A nanobody against an Enterobacteriaceae prophage protein

The starting design is a 118-residue nanobody that sits against the helices of a prophage protein from Enterobacteriaceae, shown here as what may be a single domain. All structures and binding effects are computed, and none has been tested experimentally. Numbering is sequential along each chain, with no antibody scheme applied.

Target: MIKTYDVHMDPLERTSQIITLTEVINDILVSNSPSRDEKLKALLAILDLAVRDVHFLLEGGEMSGKRGATNE

Starting nanobody: QVQLQESGGGLVQAGGSLRLSCAGSGRTLSTYTLAWFRQAPGKEREFVSSINSSGSGTVYRDSVKGRFTIARDNAANAVYLQMNSLKPEDTAVYYCAAFDLSDIEFYWGQGTQVTVSS

In silico complex, binder last:
């Protein structure tokens, strides 16, 4: 059983944060910064999960509690 | 500001397992994307794994897929990394991180040493 938690956040606010994140990713992409590739990998992983948060909320996670039980 | 404290590092033989824990204080972790990074001597800190706030989504670095598992326990204000089938190349200081989407900032723990002997 996958342990999940109810998420209560404003989808509009989260999508605004995603827009800002994509801008940061673009700035790094065109830079010659040291560690550029590792920074991009980390931020793309964060972006992936941020989009999944919005998708989860749009599927109804915000409107009703999903099983949010902790099982050790 | 959130504070993070790792534990569970140590010396283990190749093929062995370790479980890292990271406890949060000062702030609840429940709204953060949580991650593990690692840094070997002379190398850049590299992404290992991350998990979203709901726990429904995870991302892994290719070299650890199938061997490492990230999990969070929001009630315990903690995130974990189960490391199986360890290899000498996994030797590093492992850092717990919380990512704040509002500030586009990582908040870091102090790190825990993992050493895998051949």
């Amino acid at each position: 059983m996958i342990k999940t938690y109810d998420v209560h956040m404003d989808p509009l606010e989260r999508t605004s944060q995603i827009i800002t994140l994509t801008e940061v990713i673009n700035d790094i992409l065109v830079s010659n910064s040291p560690s550029r590739d590792e920074k991009l990998k980390a931020l793309l992983a964060i972006l992936d999960l941020a989009v999944r948060d919005v998708h989860f909320l749009l599927e109804g996670g915000e409107m009703s509690g999903k099983r949010g039980a902790t099982n050790e | 500001q959130v504070q993070l404290q790792e534990s569970g590092g140590g010396l283990v033989q190749a093929g062995g397992s370790l479980r890292l824990s990271c406890a949060g204080s000062g702030r609840t972790l429940s709204t953060y994307t949580l991650a593990w990074f690692r840094q070997a001597p002379g190398k850049e800190r590299e992404f290992v794994s991350s998990i979203n706030s709901s726990g429904s989504g995870t991302v892994y670095r290719d070299s650890v897929k199938g061997r490492f598992t990230i999990a969070r326990d929001n009630a315990a204000n903690a995130v974990y990394l189960q490391m199986n089938s360890l290899k000498p190349e996994d030797t590093a200081v492992y850092y717990c991180a919380a990512f704040d989407l509002s500030d586009i900032e990582f908040y870091w723990g102090q790190g825990t040493q993992v050493t895998v002997s051949s």

The nanobody's CDR3 lays F99, L101, I104 and F106 on a largely hydrophobic patch that includes the target's L21, V24, L43, I46 and A50. CDR2 rests against the target's L49 and reaches its Y5. The framework also takes part: F37 and F47 cover the target's A42, and R61 forms a salt bridge with the target's E38. Each mutant is compared with the parent sequence, meaning the best design up to that point.

The first mutant combines I51→L and N52→F in CDR2, and its predicted affinity is lower than the parent's. The binder's I51 only grazes the target's L49, while N52 lies against it. A phenyl ring might seem a good partner for leucine, but the mutant has no reliable pose, so neither swap can be singled out.

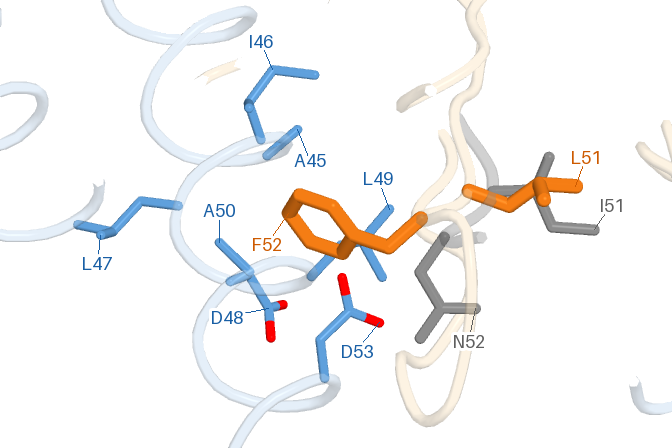
I51→L and N52→F overlaid on the parent's pose near the target's L49 and D53, with old side chains gray, new ones orange and target residues blue. The close-ups each come from a single predicted structure, whose polar contacts are dashed; only those that persist from model to model count as bonds in the text.

With S54→L and G55→R, affinity will probably fall sharply. In the parent, the binder's S54 makes a backbone-to-backbone hydrogen bond with the target's Y5, and G55 skims the target's I2 and K3. No dependable complex emerges, perhaps because two large side chains crowd this part of CDR2.

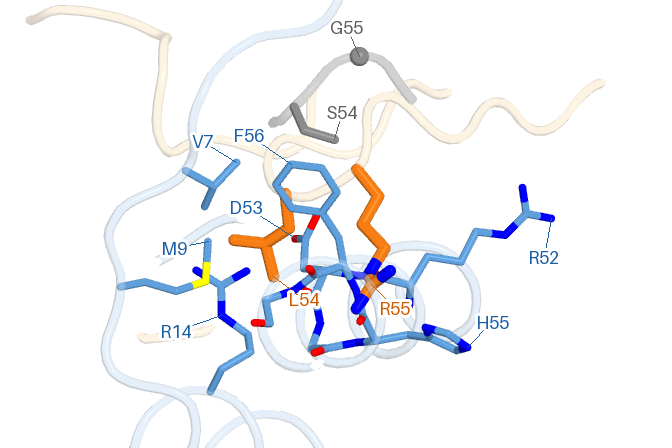
S54→L and G55→R overlaid on the parent's pose near the target's V7, D53 and F56.

The mutant with N52→L and S54→R probably binds much less strongly. The swaps replace small polar residues that meet the target's L49 and Y5, respectively. Leucine could in principle suit L49, and arginine the target's nearby D53, but the placement is too uncertain to show either contact.

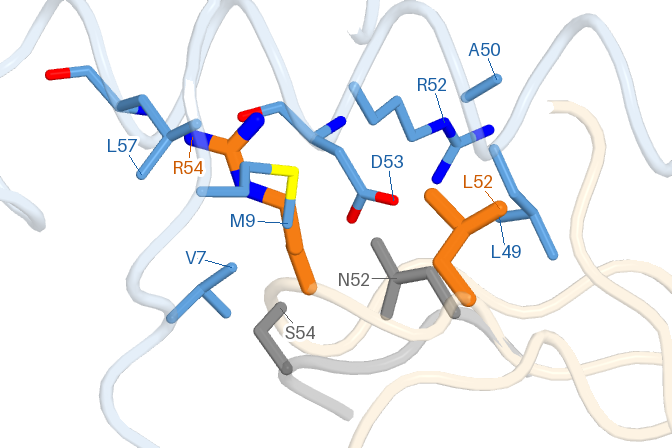
N52→L and S54→R overlaid on the parent's pose near the target's L49 and D53.

For L101→F in CDR3, the prediction is much better binding. Leucine touches the target's R14, Q17 and A50, and phenylalanine keeps these while also reaching the target's I46. The broader ring seems to fill the space between the helices more fully, outweighing the loss of the binder's F99 contact with target L43 and its S102 hydrogen bond to target Q17. F101 joins the parent sequence.

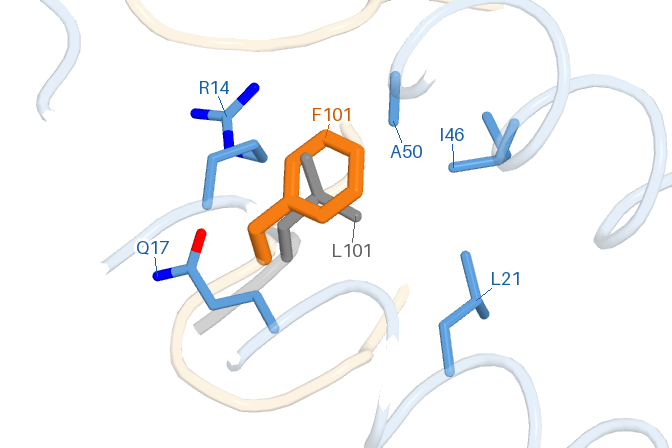
L101→F among the target's R14, Q17, I46 and A50.

Once S54→I is introduced, the modeled interaction weakens. Isoleucine gains contact with the target's F56, but position 54 loses its backbone hydrogen bond to the target's Y5, as does the binder's N74. The branched side chain may hold the loop away from Y5, a cost the new hydrophobic contact does not repay.

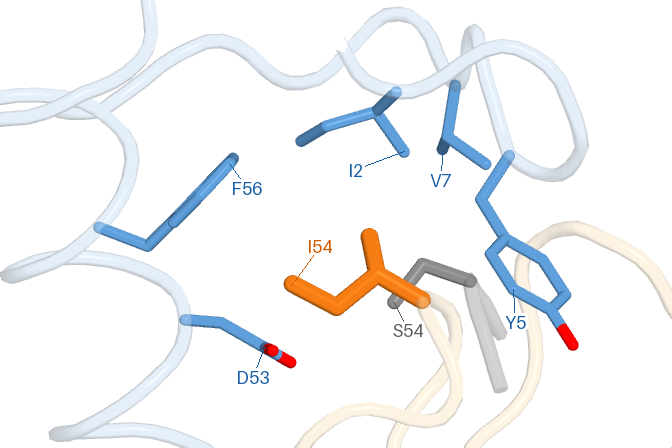
S54→I near the target's Y5 and F56.

Next come T33→V and G57→E, and predicted binding goes far down. The binder's T33, in CDR1, leans on the target's I46, while G57 lightly brushes the target's L49 and R52. Glutamate might be expected to pair with that arginine, but the model finds no settled arrangement and the cause stays unclear.

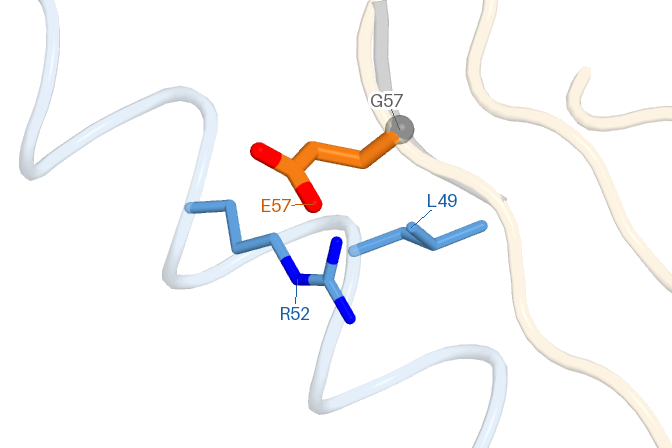
G57→E overlaid on the parent's pose beside the target's L49 and R52.

The G55→H mutant's computed affinity is far below the parent's. The glycine has only glancing contact with the target's I2, K3 and T4, yet replacing it alone leaves no trustworthy pose. Glycine permits backbone angles that other residues resist, so it may be needed for the loop's shape or simply for clearance.

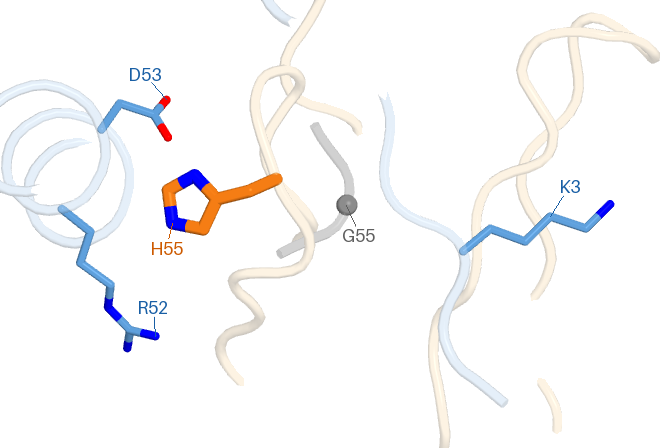
G55→H overlaid on the parent's pose near the target's K3, R52 and D53.

With S53→I and S56→H, affinity will probably increase. Both serines make little contact. In the mutant, the binder's I53 hydrogen-bonds through its backbone to the target's D53, and H56 rests on the target's T4 and F56. The binder's S54 also gains bonds to that aspartate, and N52 gains one to the backbone of the target's L49, although V59 loses touch with the target's D48. The pair appears to seat CDR2 better, and both swaps are carried forward without either taking sole credit.

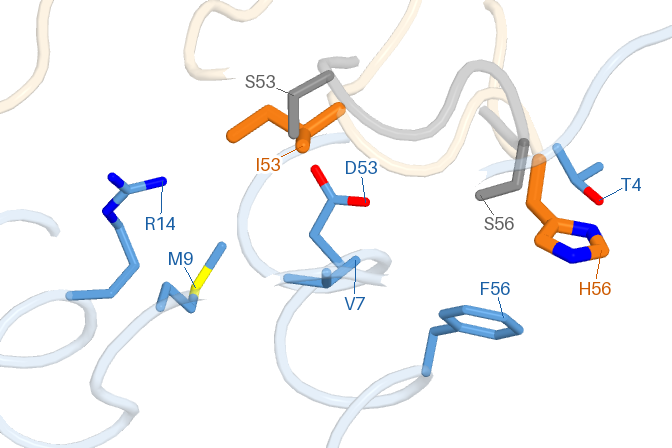
S53→I and S56→H near the target's T4, D53 and F56.

The mutant carrying T33→V and G57→A probably binds far less strongly. Valine keeps threonine's contact with the target's I46, and alanine adds one with the target's R52. The binder's N52 loses its bond to the backbone of target L49, and F106 leaves target A42. These small shifts do not clearly explain so large a drop.

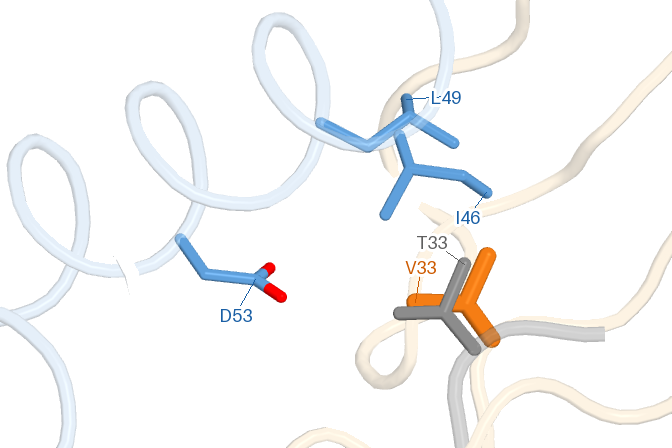
T33→V near the target's I46, L49 and D53.

Pairing G57→A with I104→V gives much worse predicted binding. Alanine again meets the target's R52, while valine keeps isoleucine's contacts with the target's L21 and V24 and adds its T20. The binder's N52 bond to target L49 and H56 contact with target T4 disappear. The shorter valine may fill its patch less well, though the contacts do not show this.

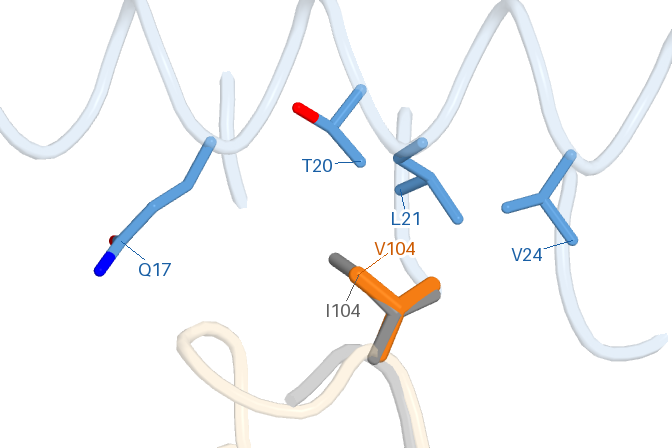
I104→V near the target's T20, L21 and V24.

After F106→V, the interaction is expected to weaken greatly. The binder's phenylalanine spans the target's A42, L43 and I46, and with valine the nanobody has no well-defined position. A short side chain presumably cannot cover this hydrophobic stretch of helix.

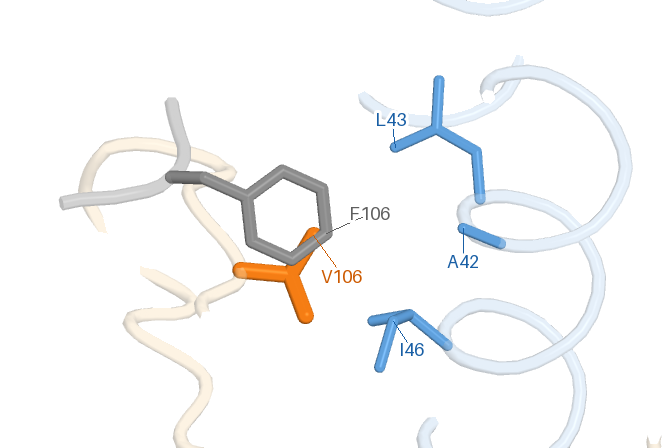
F106→V beside the target's A42, L43 and I46.

When G55→N comes with F101→S, predicted binding goes steeply down. One swap replaces the CDR2 glycine near the target's N-terminus, and the other removes the ring that meets the target's R14, Q17, I46 and A50. No convincing pose remains. Earlier single swaps show both positions to be sensitive, so either could be responsible.

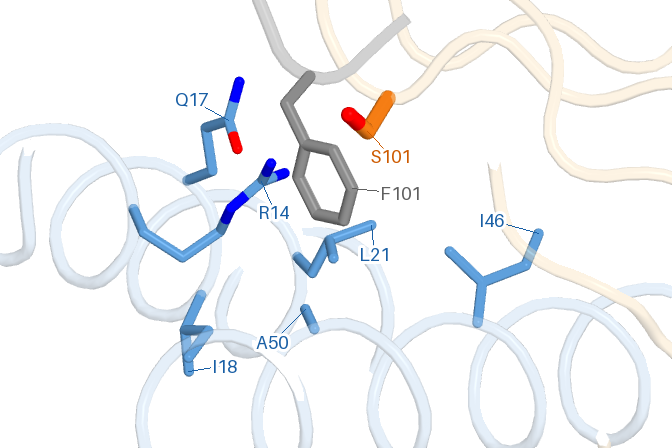
F101→S among the target's R14, Q17, I46 and A50.

For N52→D with T58→K, the estimated affinity is much lower than the parent's. The binder's N52 hydrogen-bonds to the target's D53 and L49 backbone, while T58 hardly reaches the target's L49 and R52. The docking is uncertain, but charge is a plausible problem, since aspartate would face the target's D53 and lysine would lie near its R52.

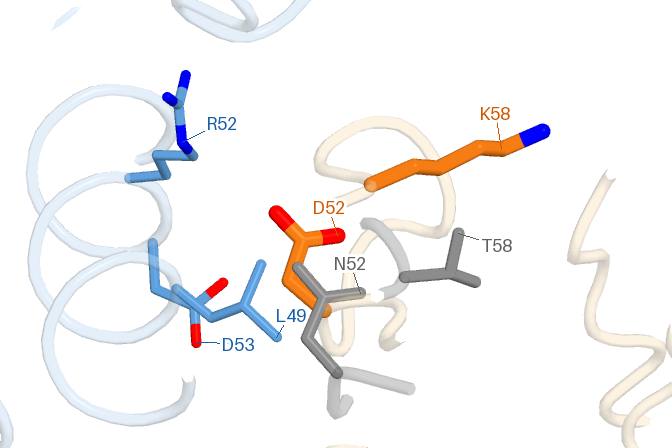
N52→D and T58→K near the target's L49, R52 and D53.

With G57→A and D103→N, affinity will probably rise. The binder's A57 and H56 now both contact the target's R52, while the N52 bond to target L49 and the H56 contact with target T4 are lost. Position 103 has no lasting target contact before or after, so any benefit from removing its charge would be indirect. Both swaps enter the parent sequence. Since A57 also appears in two poor mutants, either T33→V and I104→V cause those losses or D103→N makes the difference here.

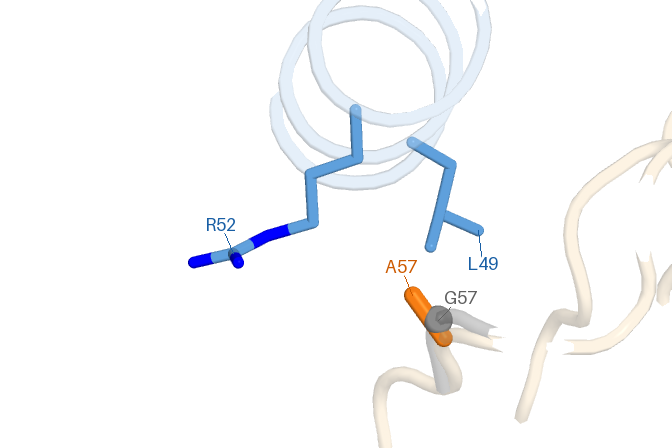
G57→A beside the target's L49 and R52.

The N52→R and S54→Q mutant probably binds far more weakly. Both original residues hydrogen-bond to the target's D53, and S54 also meets the target's Y5 and F56. The replacements can form hydrogen bonds too, but they may be too long for this close network, and the complex cannot be placed with confidence.

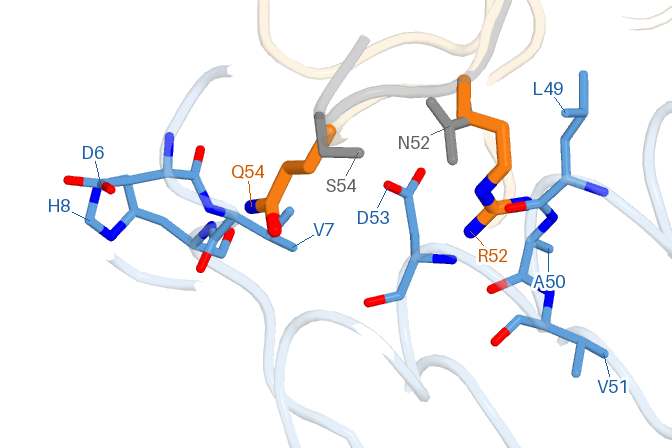
N52→R and S54→Q overlaid on the parent's pose near the target's V7, L49 and D53.

Combining I51→W with N52→D makes predicted binding much worse. Tryptophan, like isoleucine, only grazes the target's L49. Aspartate forms a salt bridge with the target's R14, but trades asparagine's hydrogen bond to the target's D53 for a close like charge. The pose shifts, and the binder's E44 and E46 leave the target's S35 and E38. The salt bridge apparently cannot offset these changes.

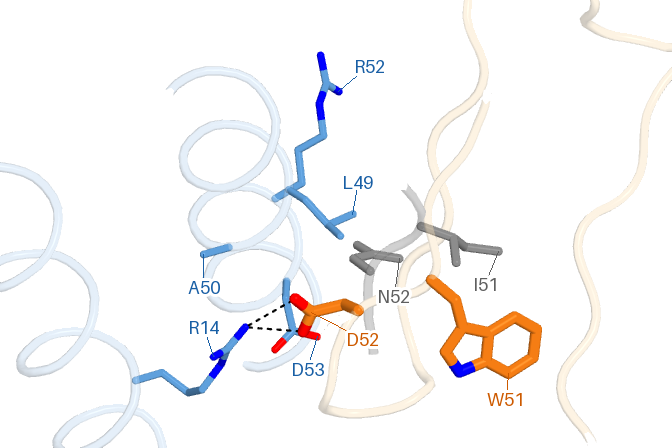
I51→W and N52→D near the target's R14, L49 and D53.

Once S50→V and F106→M are introduced, the modeled interaction weakens considerably. Valine reaches the target's A45 and L49 more fully than serine, and the binder's I104 picks up the target's T20. However, methionine scarcely meets the target's I46 and misses its A42, and the binder's I53 and S54 lose their bonds to the target's D53. The loss of the ring fits the F106→V result, although S50→V may contribute.

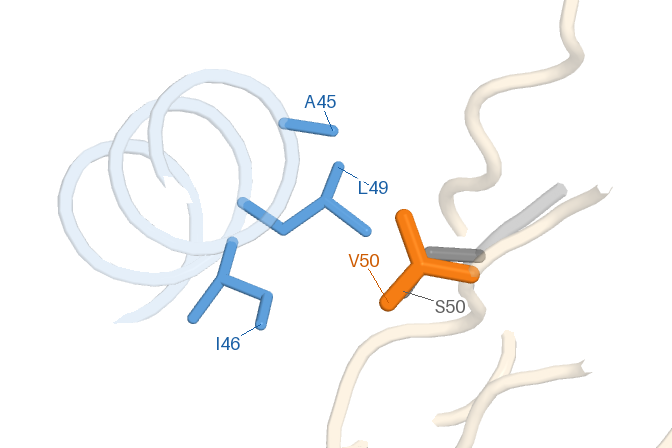
S50→V near the target's A45, I46 and L49.

With N52→R and I104→D, expected binding goes far down. Arginine replaces a compact hydrogen-bond partner of the target's D53, and aspartate puts a charge where isoleucine covers the target's L21 and V24. Crowding and the cost of burying a charge are both possible causes, but there is no reliable pose to distinguish them.

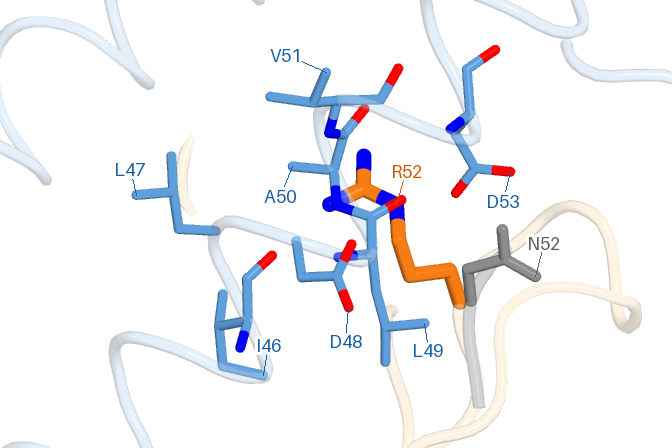
N52→R overlaid on the parent's pose near the target's L49, A50 and D53.

The best design overall carries S53→I, S56→H, G57→A, L101→F and D103→N. It has a confidently modeled interface and is predicted to bind far better than the starting nanobody.

Final nanobody: QVQLQESGGGLVQAGGSLRLSCAGSGRTLSTYTLAWFRQAPGKEREFVSSINISGHATVYRDSVKGRFTIARDNAANAVYLQMNSLKPEDTAVYYCAAFDFSNIEFYWGQGTQVTVSS

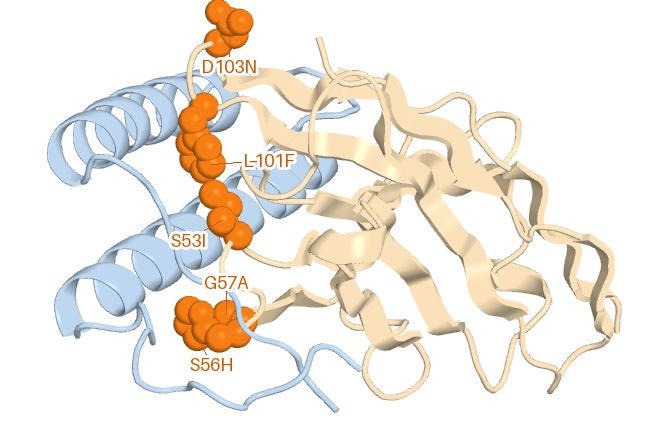
The final complex, with the target pale blue, the binder pale orange and side chains that differ from the start as orange spheres.

The predictions favor large hydrophobic side chains on the target's helices. The clearest cases are phenylalanine at binder position 101, reaching the target's I46 and A50, and at 106, covering its A42 and I46. Every mutant that shrinks either ring fares badly. Isoleucine at binder position 104, over the target's L21 and V24, and threonine at 33 also seem worth keeping, though neither is changed alone.

Around the target's D53 and Y5, the predictions favor compact residues in the binder: N52 and S54 for hydrogen bonds, and glycine at 55. Every mutant that alters one of these does worse, so added bulk or charge there is best avoided. The neighboring positions have more room, with I53 and H56 favored as a pair and A57, facing the target's R52, favored together with N103. The final interface also retains framework contacts that no swap probes, from F37 and F47 to the target's A42, R61 to its E38, and R72 and N74 to its Y5.